Student: A phenylalanine in a loop marks this site on bacterial tRNA (cytidine(34)-2'-O)-methyltransferase.

The target is: MAFKIVLVEPQIPPNTGNIGRLCIATKSELHLVEPLGFDITEKAVRRAGLDYWKHINLTIHPSYAAFREAVGADARLFFFTKFATTTLYETKFQKDDYLVFGKETTGLPPEVHANEPKDRLLRVPMPGQDIVRSLNLAGTAHVAIYEALRQTEFNA

The starting minibinder is: QLKDYGSLDLSGYNVEELYEAKDEFVEDYNEYGDTEEMKKQLEAFEKNQKKAISKVSKEELFEYMFQ

In silico complex, binder last:
């Protein structure tokens, strides 16, 4: 299993769908933290008749607190926020790391990472940030997963 | 002049129209920033969208999600 992708309160279905496909293609877990902006269940997703979605490792958590309770004490979590001072390129990733992303509108609730070390808060740098204020959620997840894969699987 | 997303009548929207309206709002939210007015509109829009989403079938949702 490469990585563990966590979407906290995702709001727009195609973003989650694209990230789900990404998780299947990269052999990563997908974790969704309610409330979602759309009504799905693990069973309904797998019954949808889509060939590749039957292979998804998907868990839907009723709250962030429930998600954190399920996470092992030694787990490493990295939180993607545009307000972080550390970029993802300044961090060394390991297999089974949790990559945590916020909702499309307001990002991660501050309480999600309030007690986490600053080096666990990461941004995807945007050279054009004076023009565009944020990246699309699915795009951000693709960049993050493939940098983590570059470090752990594809490059030495 | 920002669009008034909080007053938008979402009844009659199909699944694509519902989430395109939300995606447009997300773009404006990211463009013009996190102001008290935008937060208020977001709360109103999300309340109205939740009501409209309840009328969308699982088949419509998954077709849109996995496009």
């Amino acid at each position: 299993m490469a990585f563990k992708i966590v979407l906290v309160e995702p709001q727009i279905p195609p973003n989650t769908g694209n990230i789900g496909r990404l998780c299947i293609a990269t052999k990563s877990e997908l974790h969704l933290v309610e409330p979602l902006g759309f009504d799905i269940t693990e069973k309904a997703v797998r019954r949808a008749g889509l060939d590749y979605w039957k292979h998804i490792n998907l868990t839907i958590h009723p709250s962030y607190a429930a998600f954190r309770e399920a996470v092992g004490a030694d787990a490493r979590l990295f939180f993607f926020t545009k307000f972080a001072t550390t970029t993802l390129y300044e961090t060394k990733f390991q297999k089974d790391d949790y990559l945590v992303f916020g909702k499309e509108t307001t990002g991660l609730p501050p309480e999600v990472h309030a007690n986490e070390p600053k080096d666990r808060l990461l941004r995807v740098p945007m050279p054009g940030q004076d023009i565009v204020r944020s990246l699309n959620l699915a795009g951000t997840a693709h960049v993050a997963i493939y940098e983590a894969l570059r470090q752990t699987e594809f490059n030495a | 002049q920002l669009k008034d997303y909080g007053s938008l009548d979402l009844s009659g929207y199909n699944v694509e129209e519902l989430y395109e309206a939300k995606d447009e709002f997300v773009e404006d939210y990211n463009e013009y920033g996190d102001t008290e007015e935008m937060k208020k509109q977001l709360e109103a829009f999300e309340k109205n969208q939740k009501k409209a989403i309840s009328k969308v079938s699982k088949e419509e949702l998954f077709e849109y999600m996995f496009q």

How do they meet?

Tutor: Every structure and every verdict on binding here is computed, not measured. That phenylalanine, the target's Phe38, belongs to a largely nonpolar patch with Pro13, Ile40, Val45, Ala48 and Trp53, which the binder's third helix covers. The first helix reaches the target's Gln11 to Pro13, its Glu104 to Thr106 loop, and Ser134.

Student: What happens with N30G, F62R and F66M?

Tutor: A large predicted loss, with no reliable placement of the binder. Its Asn30 originally hydrogen-bonds to the target's Ser134, while Phe62 and Phe66 cover the nonpolar patch. Burying arginine there is probably costly, though this mutant doesn't separate the changes.

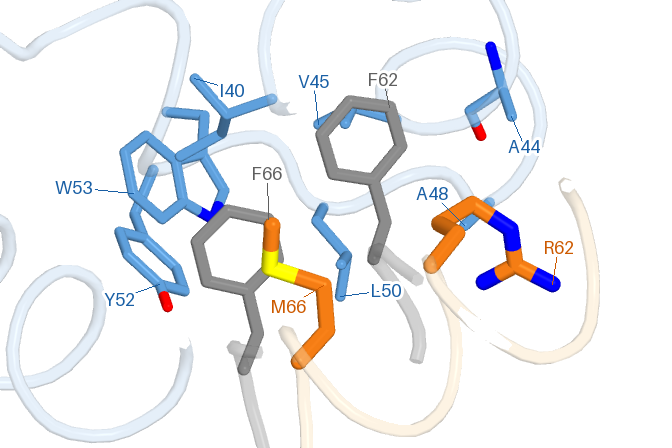
F62R and F66M near the target's Ile40, Val45 and Trp53, with old side chains gray, new ones orange and target residues blue. Here and below, any dashes link polar atoms that lie close in one sampled model; a bond that most other predictions lack is treated as absent in the text.

Student: And K22R, L61K, F62H and Y64R?

Tutor: The mutant badly underperforms in silico, and its position is uncertain. Lys22 originally bonds to the target's Gln11, while Leu61, Phe62 and Tyr64 lie around its Pro13, Phe38 and Ile40. Charged or polar replacements plausibly suit that surface poorly.

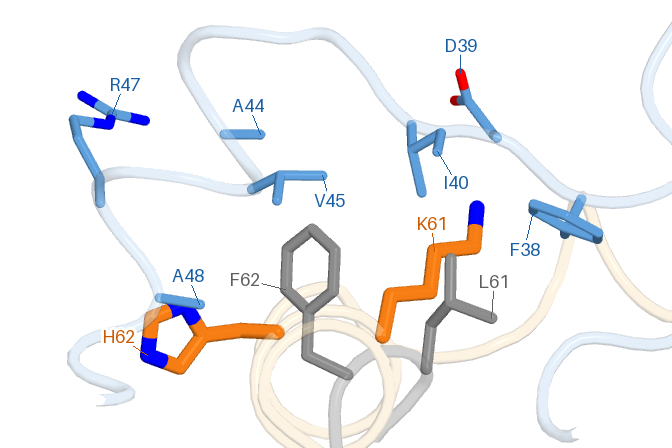
F62H and L61K, laid onto the earlier design's pose, near the target's Phe38, Asp39 and Ile40.

Student: What about Y29L, E31P, E46M and K58T?

Tutor: It is far inferior by the score, without a dependable pose. The changes affect Tyr29's contact with the target's Thr106, Glu31's backbone bond to Arg133 and Lys58's salt bridge to Asp39. Proline may also distort the first helix.

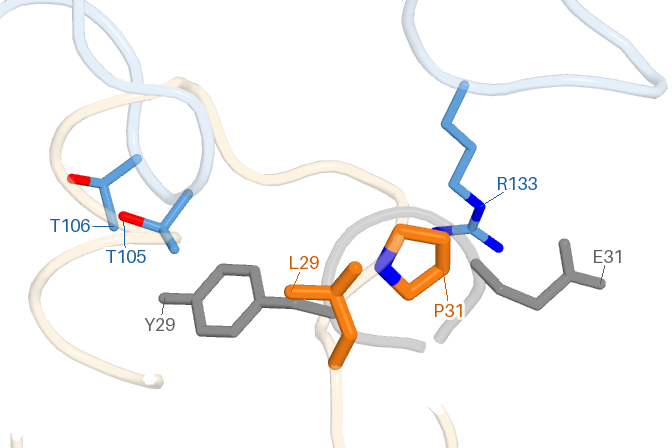
E31P and Y29L, laid onto the earlier design's pose, near the target's Thr105, Thr106 and Arg133.

Student: How do K58N, L61H and M65L fare?

Tutor: They are expected to reduce affinity sharply, and no clear complex emerges. Leu61 and Met65 both originally rest against the target's Pro13 and Phe38, so a polar ring and a branched chain may spoil that fit.

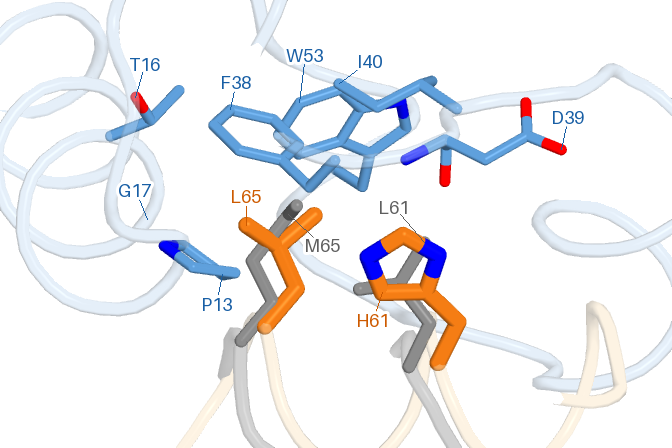
M65L and L61H beside the target's Pro13, Phe38 and Ile40.

Student: And D23A, N30H, K58T and L61I?

Tutor: A predicted gain, making this the running best. His30 trades asparagine's hydrogen bond to the target's Ser134 for bonds to the backbone of Glu104 and Thr105, while still touching Ser134. Thr58 gives up the salt bridge and meets the target's Ala44, Ile61 sits against Phe38, and position 23 still only grazes Ile12. Histidine's longer reach may help, but no change is isolated.

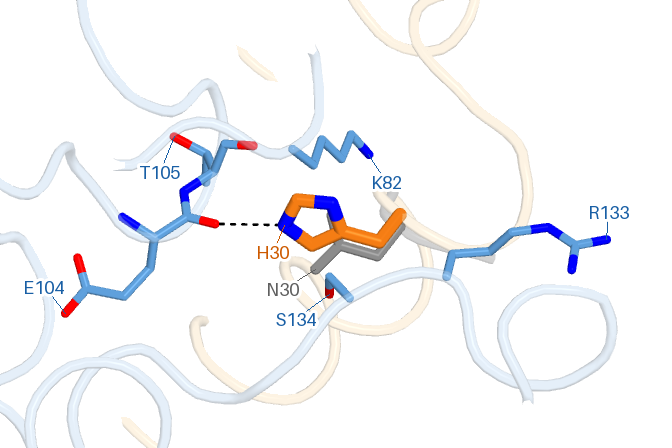
N30H among the target's Glu104, Thr105 and Ser134.

Student: What do Y19F, K22A, F25L and Q49L do?

Tutor: The modelled interaction gets weaker. Phe19 stays on the target's Pro13 but lacks the hydroxyl that bonds to Gly37's backbone. Ala22 loses the bond to the target's Gln11 and scarcely reaches Ile12. Positions 25 and 49 make no lasting contact either way.

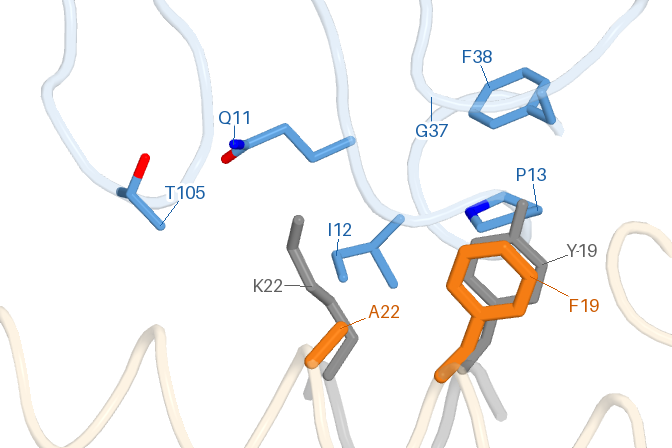
Y19F and K22A near the target's Gln11, Ile12, Pro13 and Gly37.

Student: How about V26N, Y64R and F66V?

Tutor: A steep predicted loss, leaving no trustworthy pose. In the running best, Val26 touches the target's Glu104 and Thr105, Tyr64 covers Pro13 and Pro14, and Phe66 meets Trp53 and its neighbours. Removing both rings probably sacrifices useful packing.

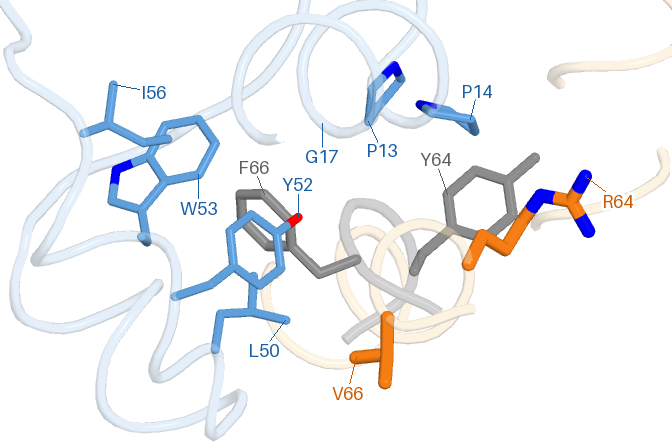
F66V and Y64R near the target's Pro13, Pro14, Tyr52 and Trp53.

Student: And Q49L alone?

Tutor: It underperforms in silico. Neither residue at this second-helix position holds on to the target, so any effect seems indirect. Elsewhere, Phe25 and Tyr29 gain the target's Thr105, but His30 loses its bond there and Met65 leaves Ile40. Q49L could thus contribute to the earlier loss that includes it.

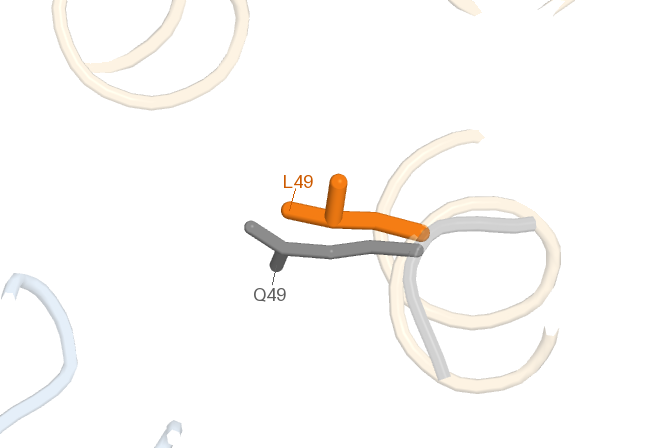
Q49L, with no target residue close enough to draw.

Student: What comes of Y19F, K22M and F62V?

Tutor: This mutant is superior by the score and becomes the running best. Phe19 loses the bond to the target's Gly37 but touches Phe38 as well as Pro13. Met22 lies against the target's Ile12, and the binder's Glu46 takes over bonding to Gln11. Val62 fits among the target's Ile40, Ala44, Val45 and Ala48, suggesting that a small nonpolar group suffices. The credit can't be divided.

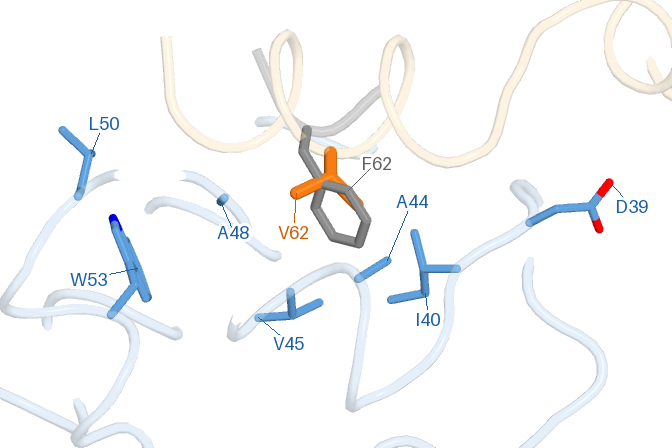
F62V among the target's Ile40, Ala44, Val45 and Ala48.

Student: What does I61L do?

Tutor: The modelled interaction gets much weaker. Ile61 contacts the target's Phe38 and Asp39, whereas leucine shifts to Pro13. The binder's Phe19 also loses Phe38, and Tyr64 loses Pro13. Leucine does reach Phe38 in the starting design, so the preference for isoleucine's shape may depend on its new neighbours.

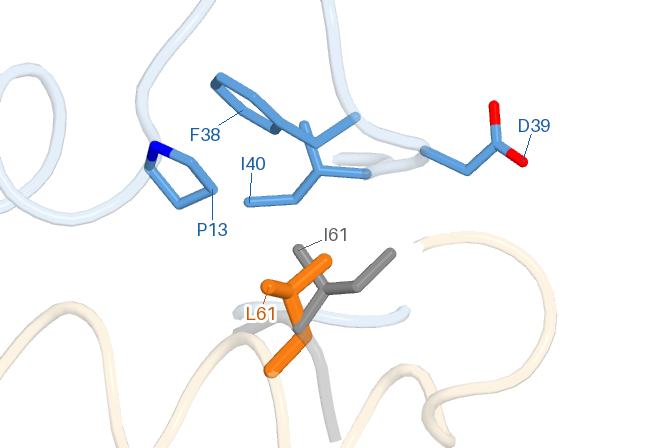
I61L near the target's Pro13, Phe38 and Asp39.

Student: And Y5W?

Tutor: It is about level by the score, so it isn't kept. Neither ring, in this binder loop, makes persistent contact with the target.

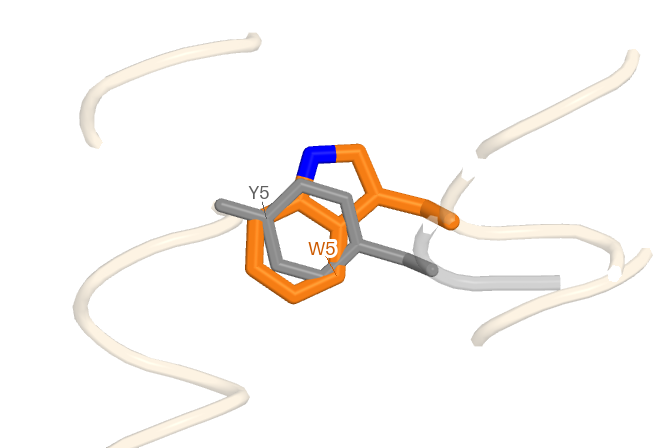
Y5W, with no target residue near enough to show.

Student: What about F19Y, M22E, H30N and Q49F?

Tutor: They are expected to reduce affinity greatly. Tyr19 and Asn30 regain their bonds to the target's Gly37 and Ser134, but histidine's backbone bonds go. Glu22 brings charge beside the target's Ile12, Glu46 loses Gln11, and Phe49 only brushes Gly37. The restored bonds apparently don't compensate.

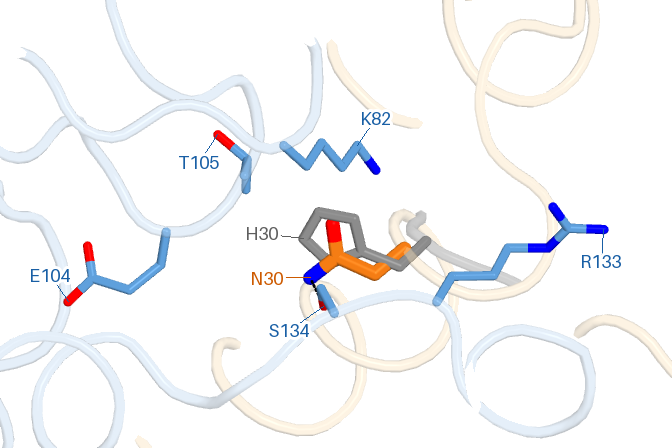
H30N beside the target's Glu104, Thr105 and Ser134.

Student: How does Q41M fare?

Tutor: It outperforms in silico and is carried forward as the running best. Neither side chain at this second-helix position steadily touches the target, so the contacts don't explain the gain.

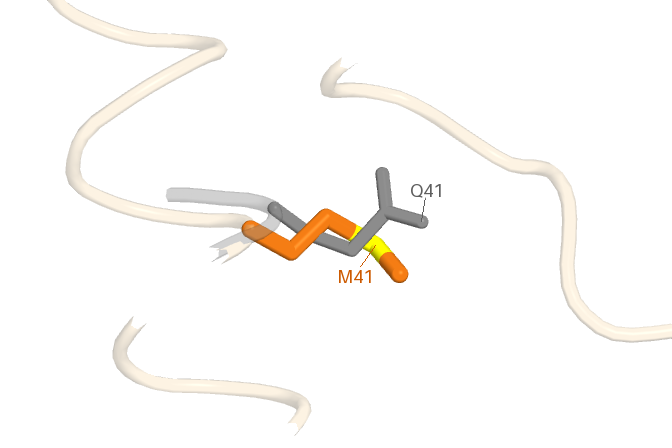
Q41M, with no target residue within drawing range.

Student: And M65N?

Tutor: A large predicted loss, with no convincing placement. Met65 nestles among the target's Pro13, Thr16, Gly17, Phe38 and Ile40. Asparagine is probably too short and polar to fill that space.

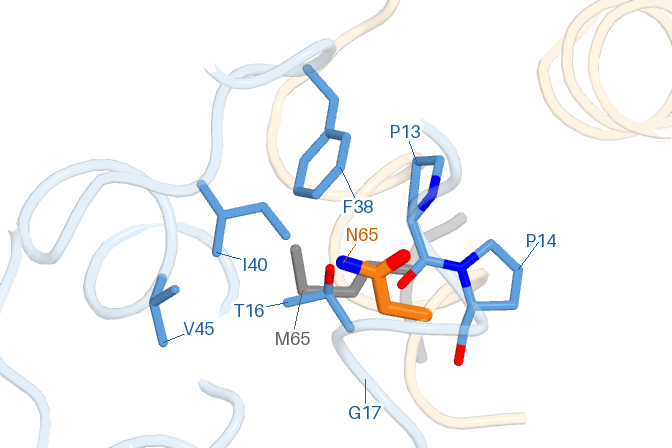
M65N among the target's Pro13, Thr16, Gly17, Phe38 and Ile40.

Student: What happens with F19R?

Tutor: It is far inferior by the score, and the pose becomes unreliable. Phe19 spans the target's Pro13 and Phe38, whose rings likely suit an aromatic partner better than a flexible, charged one.

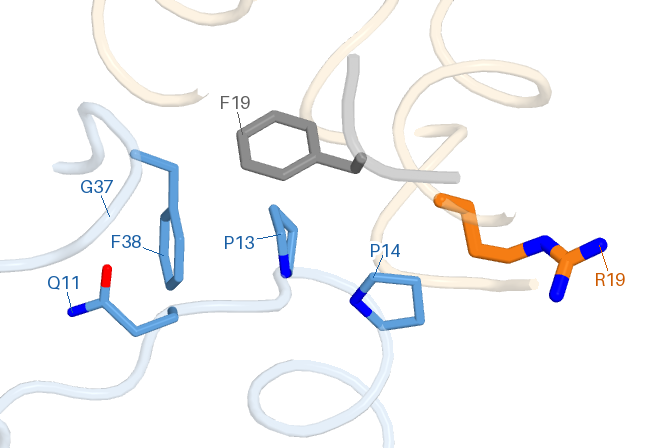
F19R near the target's Pro13 and Phe38.

Student: How about T58H?

Tutor: Predicted affinity is essentially unchanged, and threonine stays. Histidine keeps the contact with the target's Ile40 and adds Asp39, so extra contact need not bring a gain.

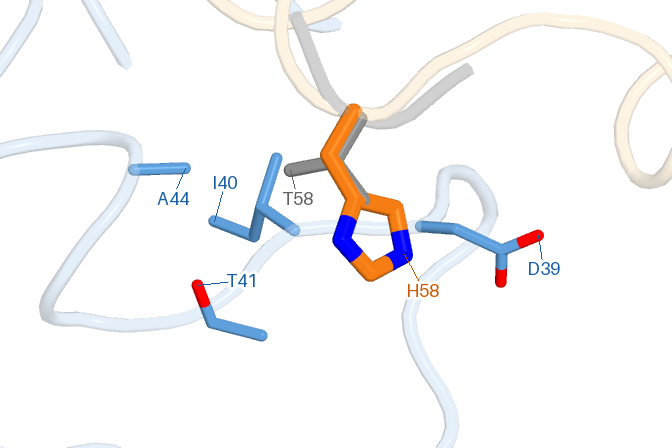
T58H beside the target's Asp39 and Ile40.

Student: And F25I, E31D, E46W and I53V?

Tutor: The mutant underperforms heavily in silico. Ile25 loses phenylalanine's contact with the target's Thr105, and Trp46 leans on Gln11 without glutamate's hydrogen bond. Positions 31 and 53 remain marginal contacts. Either lost interaction could matter, but neither is tested alone.

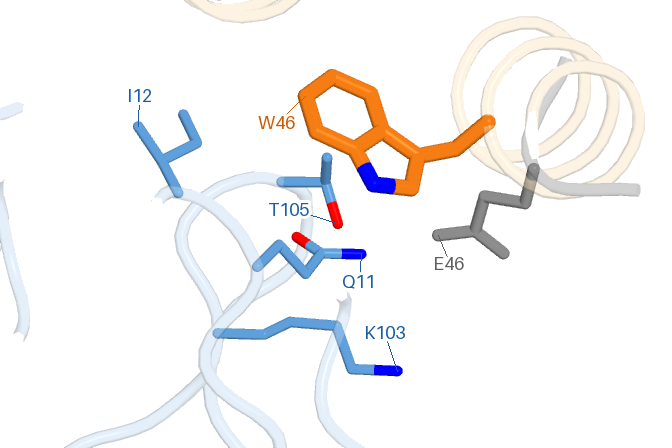
E46W near the target's Gln11, Ile12, Lys103 and Thr105.

Student: Which design comes out best?

Tutor: The Q41M mutant, far superior to the start by the score, with a confidently predicted interface. It carries Y19F, K22M, D23A, N30H, Q41M, K58T, L61I and F62V.

Its sequence is: QLKDYGSLDLSGYNVEELFEAMAEFVEDYHEYGDTEEMKKMLEAFEKNQKKAISKVSTEEIVEYMFQ

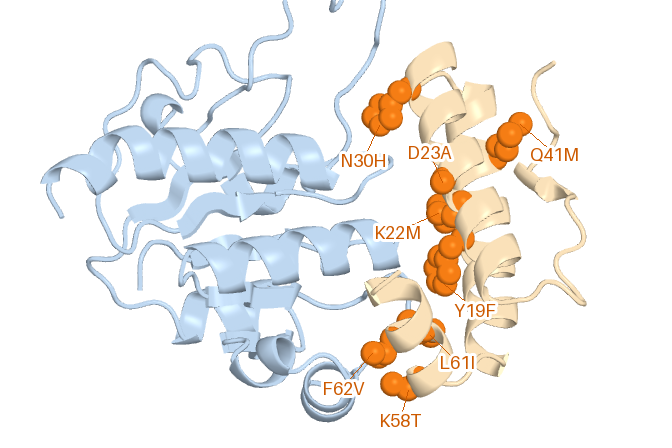
The whole final complex, with the target pale blue, the binder pale orange and side chains that differ from the start as orange spheres.

Student: So what does this target want from a binder?

Tutor: The predictions favor closely fitted nonpolar side chains around the target's Pro13, Phe38 and Ile40. Single changes give the clearest support for an aromatic ring at binder position 19, isoleucine at 61 and methionine at 65. Grouped changes suggest, less firmly, a nonpolar residue at 62 and rings at 64 and 66.

Elsewhere, they lean toward the binder's Met22 against the target's Ile12, Phe25 and Tyr29 against Thr105, His30 bonding to the backbone of Glu104 and Thr105, and Glu46 bonding to Gln11. Binder position 58 accepts threonine or histidine. Away from direct contact, they prefer methionine to glutamine at 41, and glutamine to leucine at 49. They argue against charged or small polar side chains on the nonpolar patch, and against assuming that leucine can stand in for isoleucine.